# An antibody Fv against a resolvase helix-turn-helix protein

A histidine in a loop between two helices is the landmark of this site, the only aromatic side chain among mostly aliphatic, polar and charged neighbours. It belongs to the target, a resolvase HTH domain-containing protein from Roseobacteraceae.

Target: MAHAKASADAPRKYRGKKPSFDRQTFNVVQSMLVKKAHTVSAIARETNLSRQAVLRIRDEPEAADAALKRWGM

Starting design: VH: QVQLVQSGPEVKKPGASVKVSCKASGYTFTDYAISWVRQAPGQGLEWLGWINPKSGKTNYAQKFQGRVTMTTDTSTSTASMELRSLRSDDTAVYYCARNRFPITLILGDSPYGGLAPWGQGTLVTVSS VL: DIQMTQSPVSLSASVGDRVTITCRASQSVLTFLNWYQQKPGRAPKLLIYYAAMLETGGPSRFSGRGSETEFSLTISSLQPEDFATYYCQQSDDTPYTFGQGTKLEIK

The predicted pose of the binder on its target:
Amino acid sequence: MAHAKASADAPRKYRGKKPSFDRQTFNVVQSMLVKKAHTVSAIARETNLSRQAVLRIRDEPEAADAALKRWGM
Amino acid sequence: QVQLVQSGPEVKKPGASVKVSCKASGYTFTDYAISWVRQAPGQGLEWLGWINPKSGKTNYAQKFQGRVTMTTDTSTSTASMELRSLRSDDTAVYYCARNRFPITLILGDSPYGGLAPWGQGTLVTVSS
Amino acid sequence: DIQMTQSPVSLSASVGDRVTITCRASQSVLTFLNWYQQKPGRAPKLLIYYAAMLETGGPSRFSGRGSETEFSLTISSLQPEDFATYYCQQSDDTPYTFGQGTKLEIK
């Protein structure tokens, strides 16, 4: 929910920030985390993401997935 | 500039052994695992195993277990693969190939990101 | 062993065509699926790693997609240098098996 201040909000007005990664890269990060064979730094390097993006996907995967869905990604 | 250069072609009789070498240059040899892959004439690709040059740890495809030995010499940046008890169906081009990404501290020996670069290949012919 | 089945085994296409090659795994390999291009007399060359990541210096007309058991490689506008054999390979679990290959020929 966000409004043109006080109004009921259109869904696109409140989509939030566009993810810096696409669905494909999200899936790769998830796969690498499942294997537990890679550090956060290695995942970031191999997927061309920041460490912070990898940490967000690791720590809040449902929020990352939802953001992708809101943007049709 | 990263290169893997393999030893020359070999002709062998059934029952013999062959050793193919692979000299690496242009990168830190011990940071990356080496896989061996073969291709019989007119056929597809078959993975034989990998070796971690730092630890000497190996993983062989079960089909080759007992017949293959993979080694490295870090002083010459050279990987070698020996295949014993040769049969006519071992006739193939044998490739060495490097893991695309370096070995990680946890369990990063696997070629999850595929193999690059590849050596030029070594034809091994086994005939009576 | 995880079986990798490519489809089609061969196909003919013209320069400028959009082509798609598929690869099916007998069990989930997550996203650990790689694509290679091989020209006659040459070593394979890595094109795509992790199902969808284009190797450095690879042409942008190549793209990969998929996860788990179903994967595809698409060439958006075929060029003369793209006529080759393409292999998928799973790198999830040993032995790291290849598909049987797809030969892409000029029509």

All structures here, and all verdicts on whether binding rises, falls or holds, are computed rather than measured. Binder residues are marked VH or VL and numbered sequentially along each chain; unmarked residues are the target's. Each candidate is compared with the baseline, the best design so far.

## CDR-H3 at the histidine loop

What is the effect on binding of VH Thr104 to Ala with VH Ile106 to Val?

Prediction: Neutral, so the baseline stays. VH position 104 makes no lasting contact either way. VH Val106 meets Ala37 and Thr39 instead of His38, apparently an even trade for a slightly shorter hydrophobic side chain.

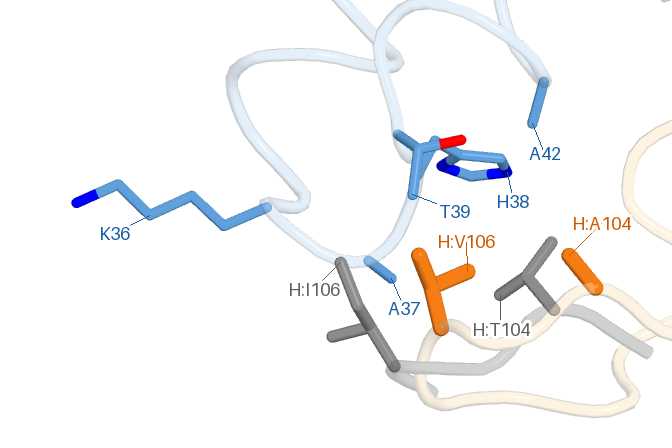
VH Ile106 to Val and VH Thr104 to Ala near Ala37, His38 and Thr39, with old side chains gray, new ones orange and target residues blue. Throughout, dashed lines are the polar contacts of just the one model drawn; the description keeps to bonds found in a majority of the models.

Is VH Ile106 to Phe with VH Tyr112 to Lys likely to harm binding?

Prediction: Yes, likely harmful. Both original residues lie against His38, and VH Tyr112 also touches Lys35. The candidate has no reliable pose, though a lysine beside Lys35 could bring charge repulsion.

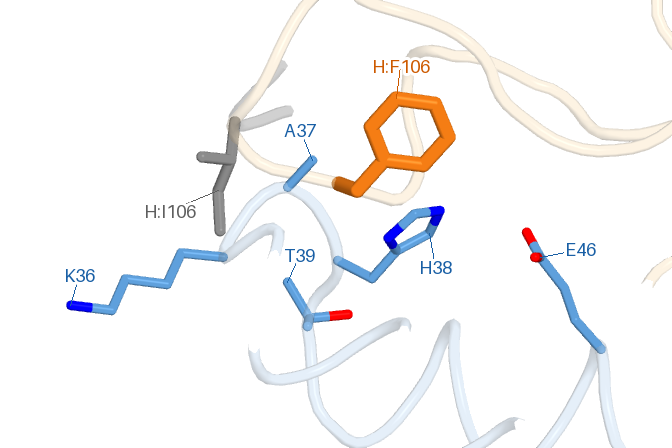
VH Ile106 to Phe, overlaid on the baseline pose, near Ala37, His38 and Thr39.

## VL along the helix face

Before ordering VL Ala52 to Thr with VL Met53 to Tyr, should we expect them to hurt?

Prediction: Yes, binding suffers. VL Ala52 touches Gln24, while VL Met53 nestles among Thr25, Val28 and Thr47. The new arrangement is uncertain; a rigid ring may fit less readily than flexible methionine.

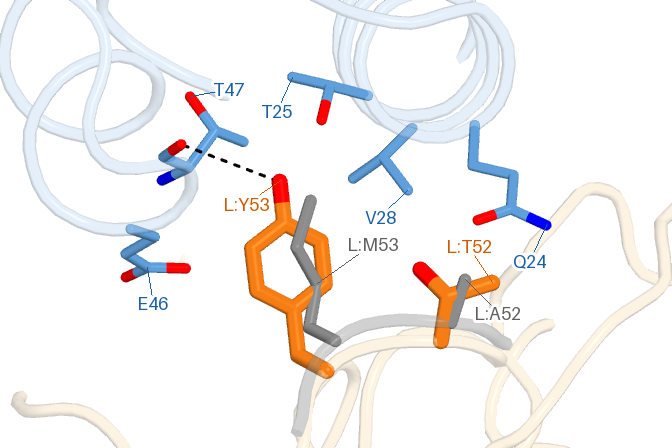
VL Met53 to Tyr and VL Ala52 to Thr near Gln24, Thr25, Val28 and Thr47.

Is VL Thr31 to Met with VL Met53 to Gln a help, a hindrance or neither?

Prediction: A hindrance. VL Thr31 contacts Asn27 and Val28 and hydrogen-bonds to Ser31 through both side chain and backbone. No dependable pose emerges, but methionine lacks the hydroxyl, and glutamine brings polarity next to Val28.

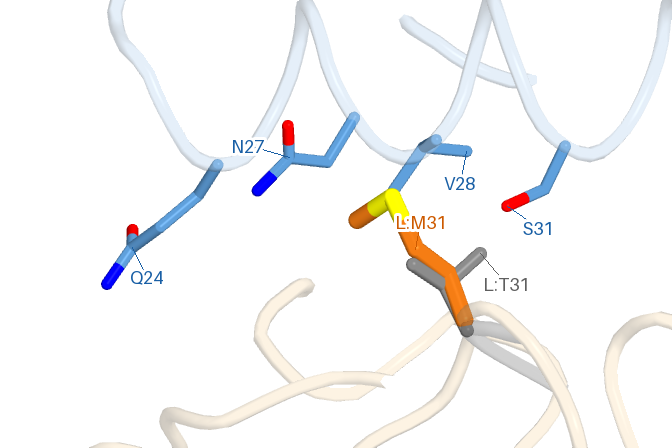
VL Thr31 to Met, overlaid on the baseline pose, near Asn27, Val28 and Ser31.

## Around Lys35, His38 and Glu46

What do VH Thr104 to Phe and VH Tyr112 to Gln do for binding?

Prediction: Negative. VH Thr104 has no steady contact to lose, whereas VH Tyr112 offers Lys35 and His38 a broad ring. Losing that ring may matter, although the candidate cannot be placed reliably.

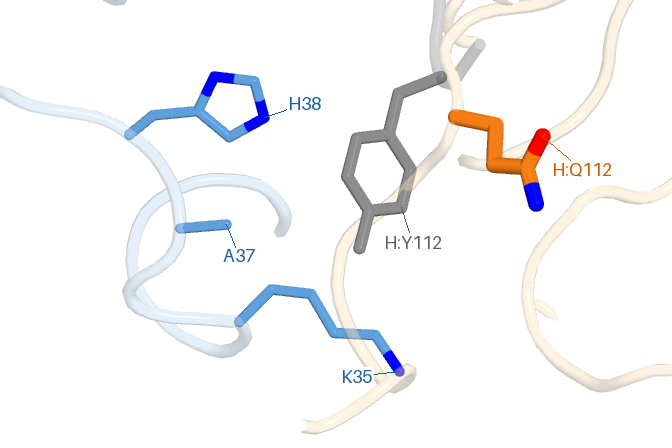
VH Tyr112 to Gln beside Lys35, Ala37 and His38.

Are VH Phe101 to Tyr and VL Tyr50 to Arg likely to be harmful?

Prediction: Yes, likely very harmful. VH Phe101 rests against Glu46, and VL Tyr50 hydrogen-bonds to it while covering Val28 and Met32. Arginine could pair with glutamate but may suit those hydrophobic neighbours poorly. The pose is unresolved.

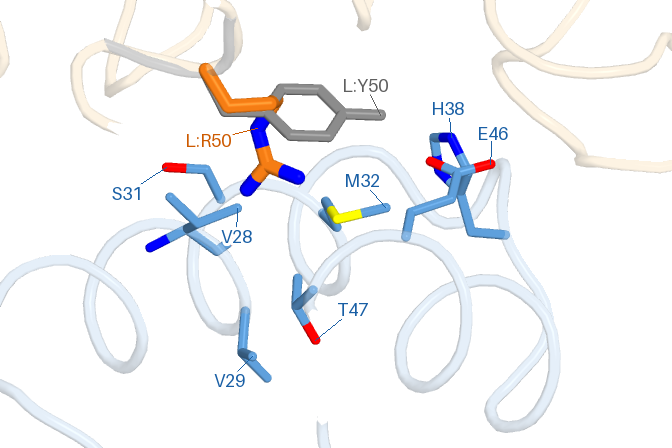
VL Tyr50 to Arg, overlaid on the baseline pose, near Val28, Met32 and Glu46.

Would ordering VH Thr104 to Met with VH Tyr112 to Trp cost us binding?

Prediction: Yes, binding weakens. Tryptophan keeps an aromatic ring at the position facing Lys35 and His38, so size or the tyrosine hydroxyl may matter too. With no trustworthy pose, the methionine could equally be responsible.

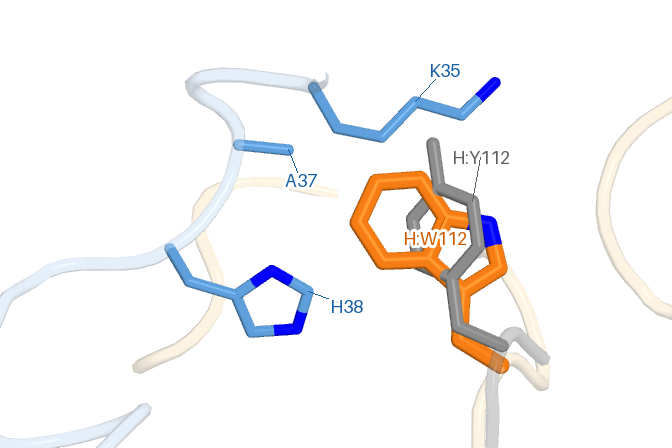
VH Tyr112 to Trp beside Lys35, Ala37 and His38.

What is the verdict on VH Phe101 to Trp with VH Leu107 to Trp?

Prediction: A major hindrance. The original residues touch Glu46 and Ala37, respectively. Two bulky indoles may crowd this edge of the site, but the model settles on no clear arrangement.

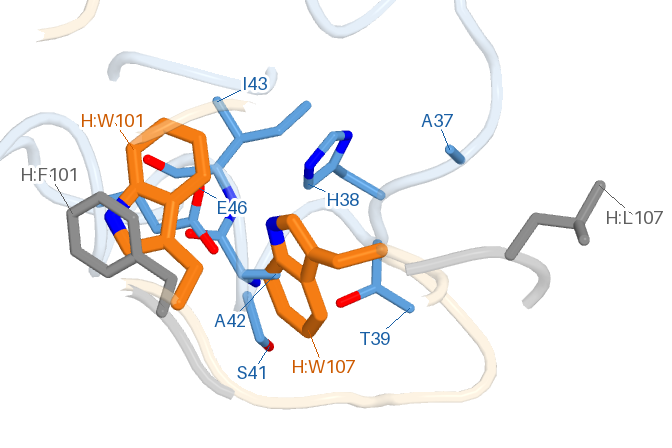
VH Leu107 to Trp and VH Phe101 to Trp, overlaid on the baseline pose, near Ala37, His38 and Glu46.

## CDR-L2 and CDR-H3 across the site

How do VH Thr104 to Asn and VL Ala52 to Phe affect binding?

Prediction: Positively, and both enter the baseline. VL Phe52 reaches beyond Gln24 to Thr25 and Val28, which VL Met53 relinquishes. VH Arg100 gains a salt bridge to Glu46, and VH Phe101 adds contact with His38. VH Asn104 has no steady contact, so the ring's wider coverage is a plausible cause, though not an isolated one.

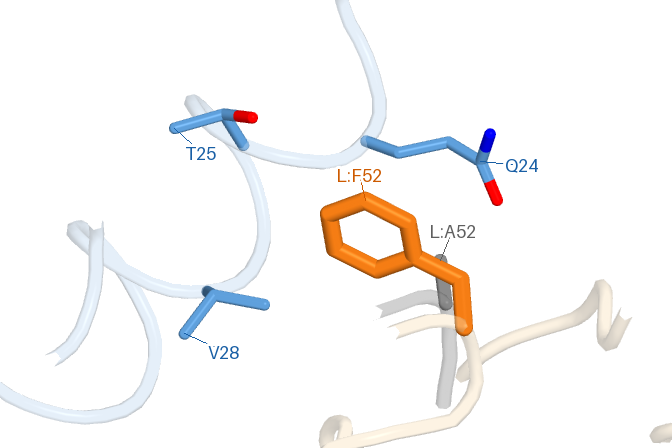
VL Ala52 to Phe beside Gln24, Thr25 and Val28.

Is harm likely from VH Phe101 to Tyr with VL Tyr50 to Trp?

Prediction: Yes, likely harmful. VH Tyr101 keeps its neighbours and adds a hydrogen bond to His38. VL Trp50 still touches Met32 and Glu46 but loses Val28 and the hydrogen bond to Glu46, which may outweigh that gain.

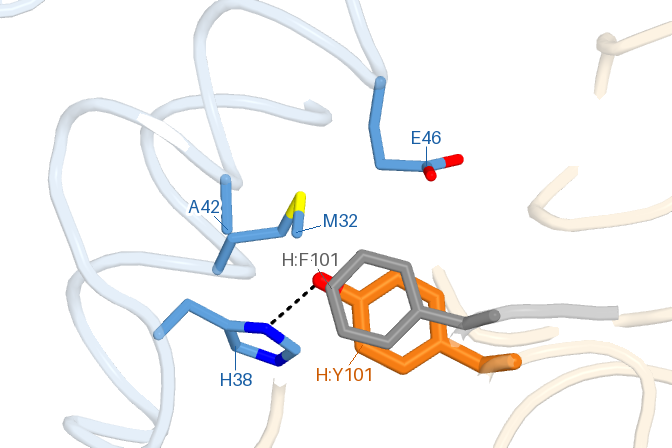
VH Phe101 to Tyr near Met32, His38 and Glu46.

Before VH Phe101 to Ser and VH Leu107 to Ser go on the order sheet, do they hurt?

Prediction: No, they help, and both join the baseline. VH Ser101 trades ring contacts with His38 and Glu46 for a hydrogen bond to Glu46. VH Ser107 only grazes Ala37, giving up leucine's backbone hydrogen bond there and its contact with Thr39. Meanwhile VH Asn104 reaches Ala37, VH Ile106 reaches Thr39, and the VL Gly64 backbone hydrogen-bonds to Gln24. Smaller side chains may let the Fv settle more closely.

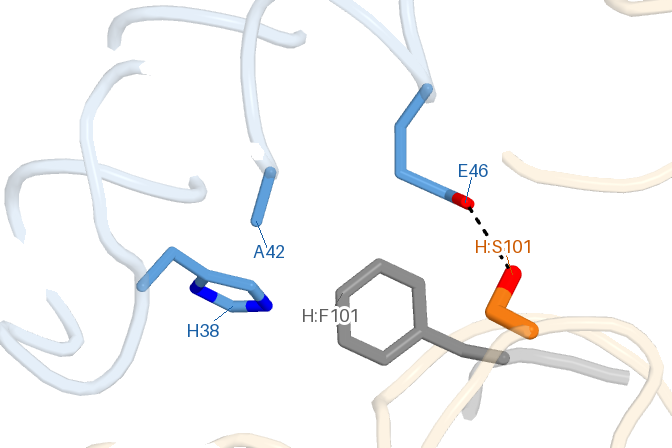
VH Phe101 to Ser near His38, Ala42 and Glu46.

Do VL Tyr50 to Phe and VL Phe52 to Ile help, hinder or do neither?

Prediction: They hinder. VL Phe50 adds contact with Met32 but cannot hydrogen-bond to Glu46, and VL Ile52 misses Thr25. New contacts from VL Arg65 and VL Gly66 to Gln24 apparently fail to compensate, as VH Pro102 leaves Arg45 and VH Ile106 leaves His38 and Thr39.

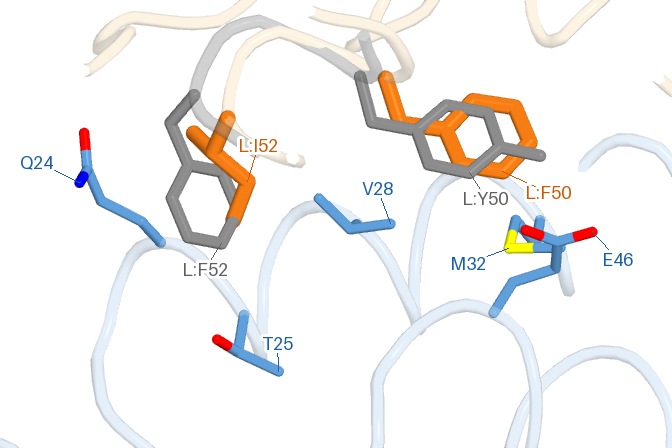
VL Tyr50 to Phe and VL Phe52 to Ile near Thr25, Val28, Met32 and Glu46.

## The helices and their connecting loop

What is the effect of VL Phe32 to Val with VL Met53 to Trp?

Prediction: Strongly negative. VL Phe32 spans Ser31, Met32 and Lys35, while VL Met53 now lies against Glu46 and Thr47. Valine may be too short and tryptophan too bulky, though no convincing pose confirms either idea.

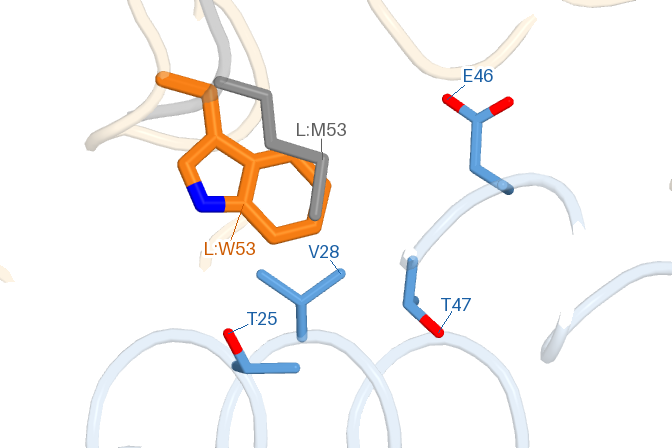
VL Met53 to Trp near Val28, Glu46 and Thr47.

Are VH Asn104 to Thr and VL Thr31 to Ile likely to do harm?

Prediction: Yes, likely severe harm. In this baseline VH Asn104 hydrogen-bonds to the Ala37 backbone and touches His38; threonine holds neither. VL Ile31 loses Asn27 and the hydrogen bonds to Ser31. VH Tyr112 gains Ala37, but VL contacts with Gln24, Thr25 and Thr47 slip. Both polar anchors may matter.

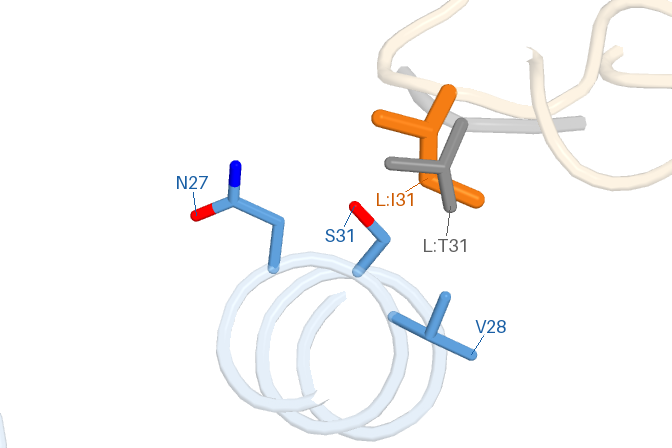
VL Thr31 to Ile beside Asn27, Val28 and Ser31.

If we order VH Ser107 to Lys with VL Tyr50 to Asp, does binding suffer?

Prediction: Yes, badly. VH Ser107 has little contact to lose, but aspartate replaces a hydrogen-bond donor to Glu46 with a like charge and removes the ring from Val28. Repulsion is plausible, although the pose is undetermined.

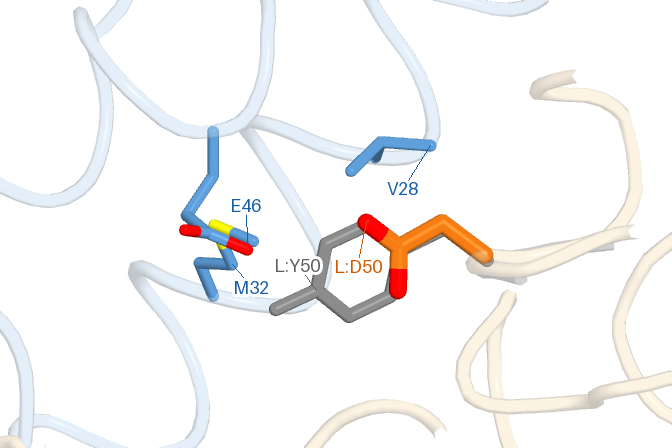
VL Tyr50 to Asp, overlaid on the baseline pose, near Val28, Met32 and Glu46.

How should we judge VH Tyr112 to Thr with VL Phe52 to Pro?

Prediction: A hindrance. VH Thr112 hydrogen-bonds to His38 but abandons Lys35, and VL Pro52 loses Thr25. VL Met53 returns to Thr25 and Val28, and VH Ser107 closes on Ala37, while VH Ile106 leaves Ala37 and His38. These rearrangements seem not to replace the two rings.

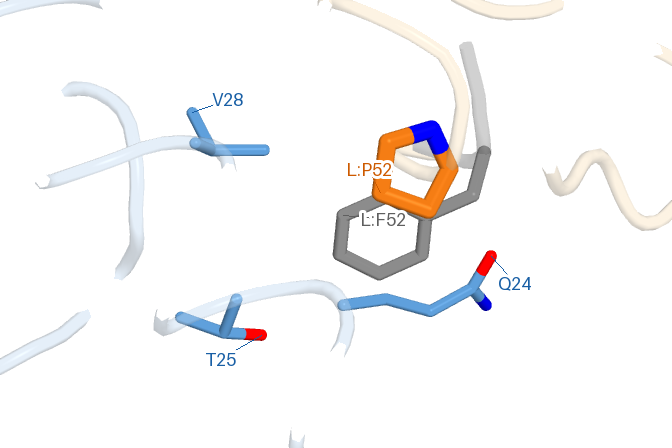
VL Phe52 to Pro beside Gln24, Thr25 and Val28.

## What this target wants

The best design carries VH Phe101 to Ser, VH Thr104 to Asn, VH Leu107 to Ser and VL Ala52 to Phe. It is predicted to bind far better than the start, with moderate confidence in the modelled interface.

Final design: VH: QVQLVQSGPEVKKPGASVKVSCKASGYTFTDYAISWVRQAPGQGLEWLGWINPKSGKTNYAQKFQGRVTMTTDTSTSTASMELRSLRSDDTAVYYCARNRSPINLISGDSPYGGLAPWGQGTLVTVSS VL: DIQMTQSPVSLSASVGDRVTITCRASQSVLTFLNWYQQKPGRAPKLLIYYAFMLETGGPSRFSGRGSETEFSLTISSLQPEDFATYYCQQSDDTPYTFGQGTKLEIK

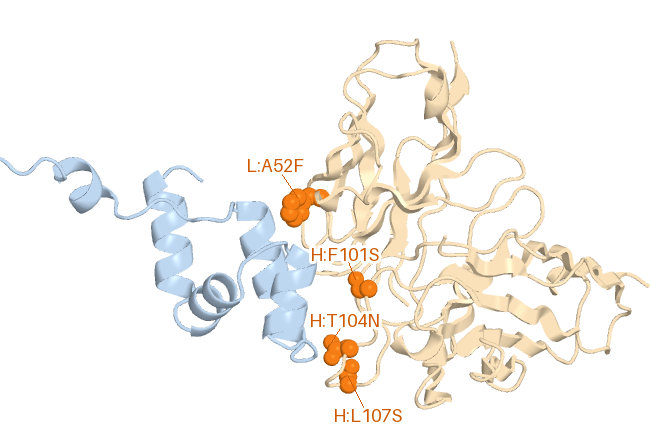
The final complex, with the target pale blue, the binder pale orange and side chains that differ from the start as orange spheres.

Because substitutions come in pairs, preferences at single positions remain inferences. Along the helices, the predictions favor aromatic cover from VL Phe52 over Gln24, Thr25 and Val28 and from VL Phe32 over Ser31, Met32 and Lys35, with flexible VL Met53 beside Thr47. They favor hydroxyls at VL Thr31 for Ser31, and at VL Tyr50 and VH Ser101 for Glu46. VL Asp92, never varied, supplies a salt bridge to Lys35.

At the loop, they favor an amide at VH Asn104 for the Ala37 backbone, a branched aliphatic residue at VH position 106, a small one at VH position 107, and VH Tyr112 against Lys35 and His38. They argue against large rings at VH positions 101 and 107 or VL position 53, charge at VL position 50, and giving up the hydrogen bonds to Ser31 and Glu46.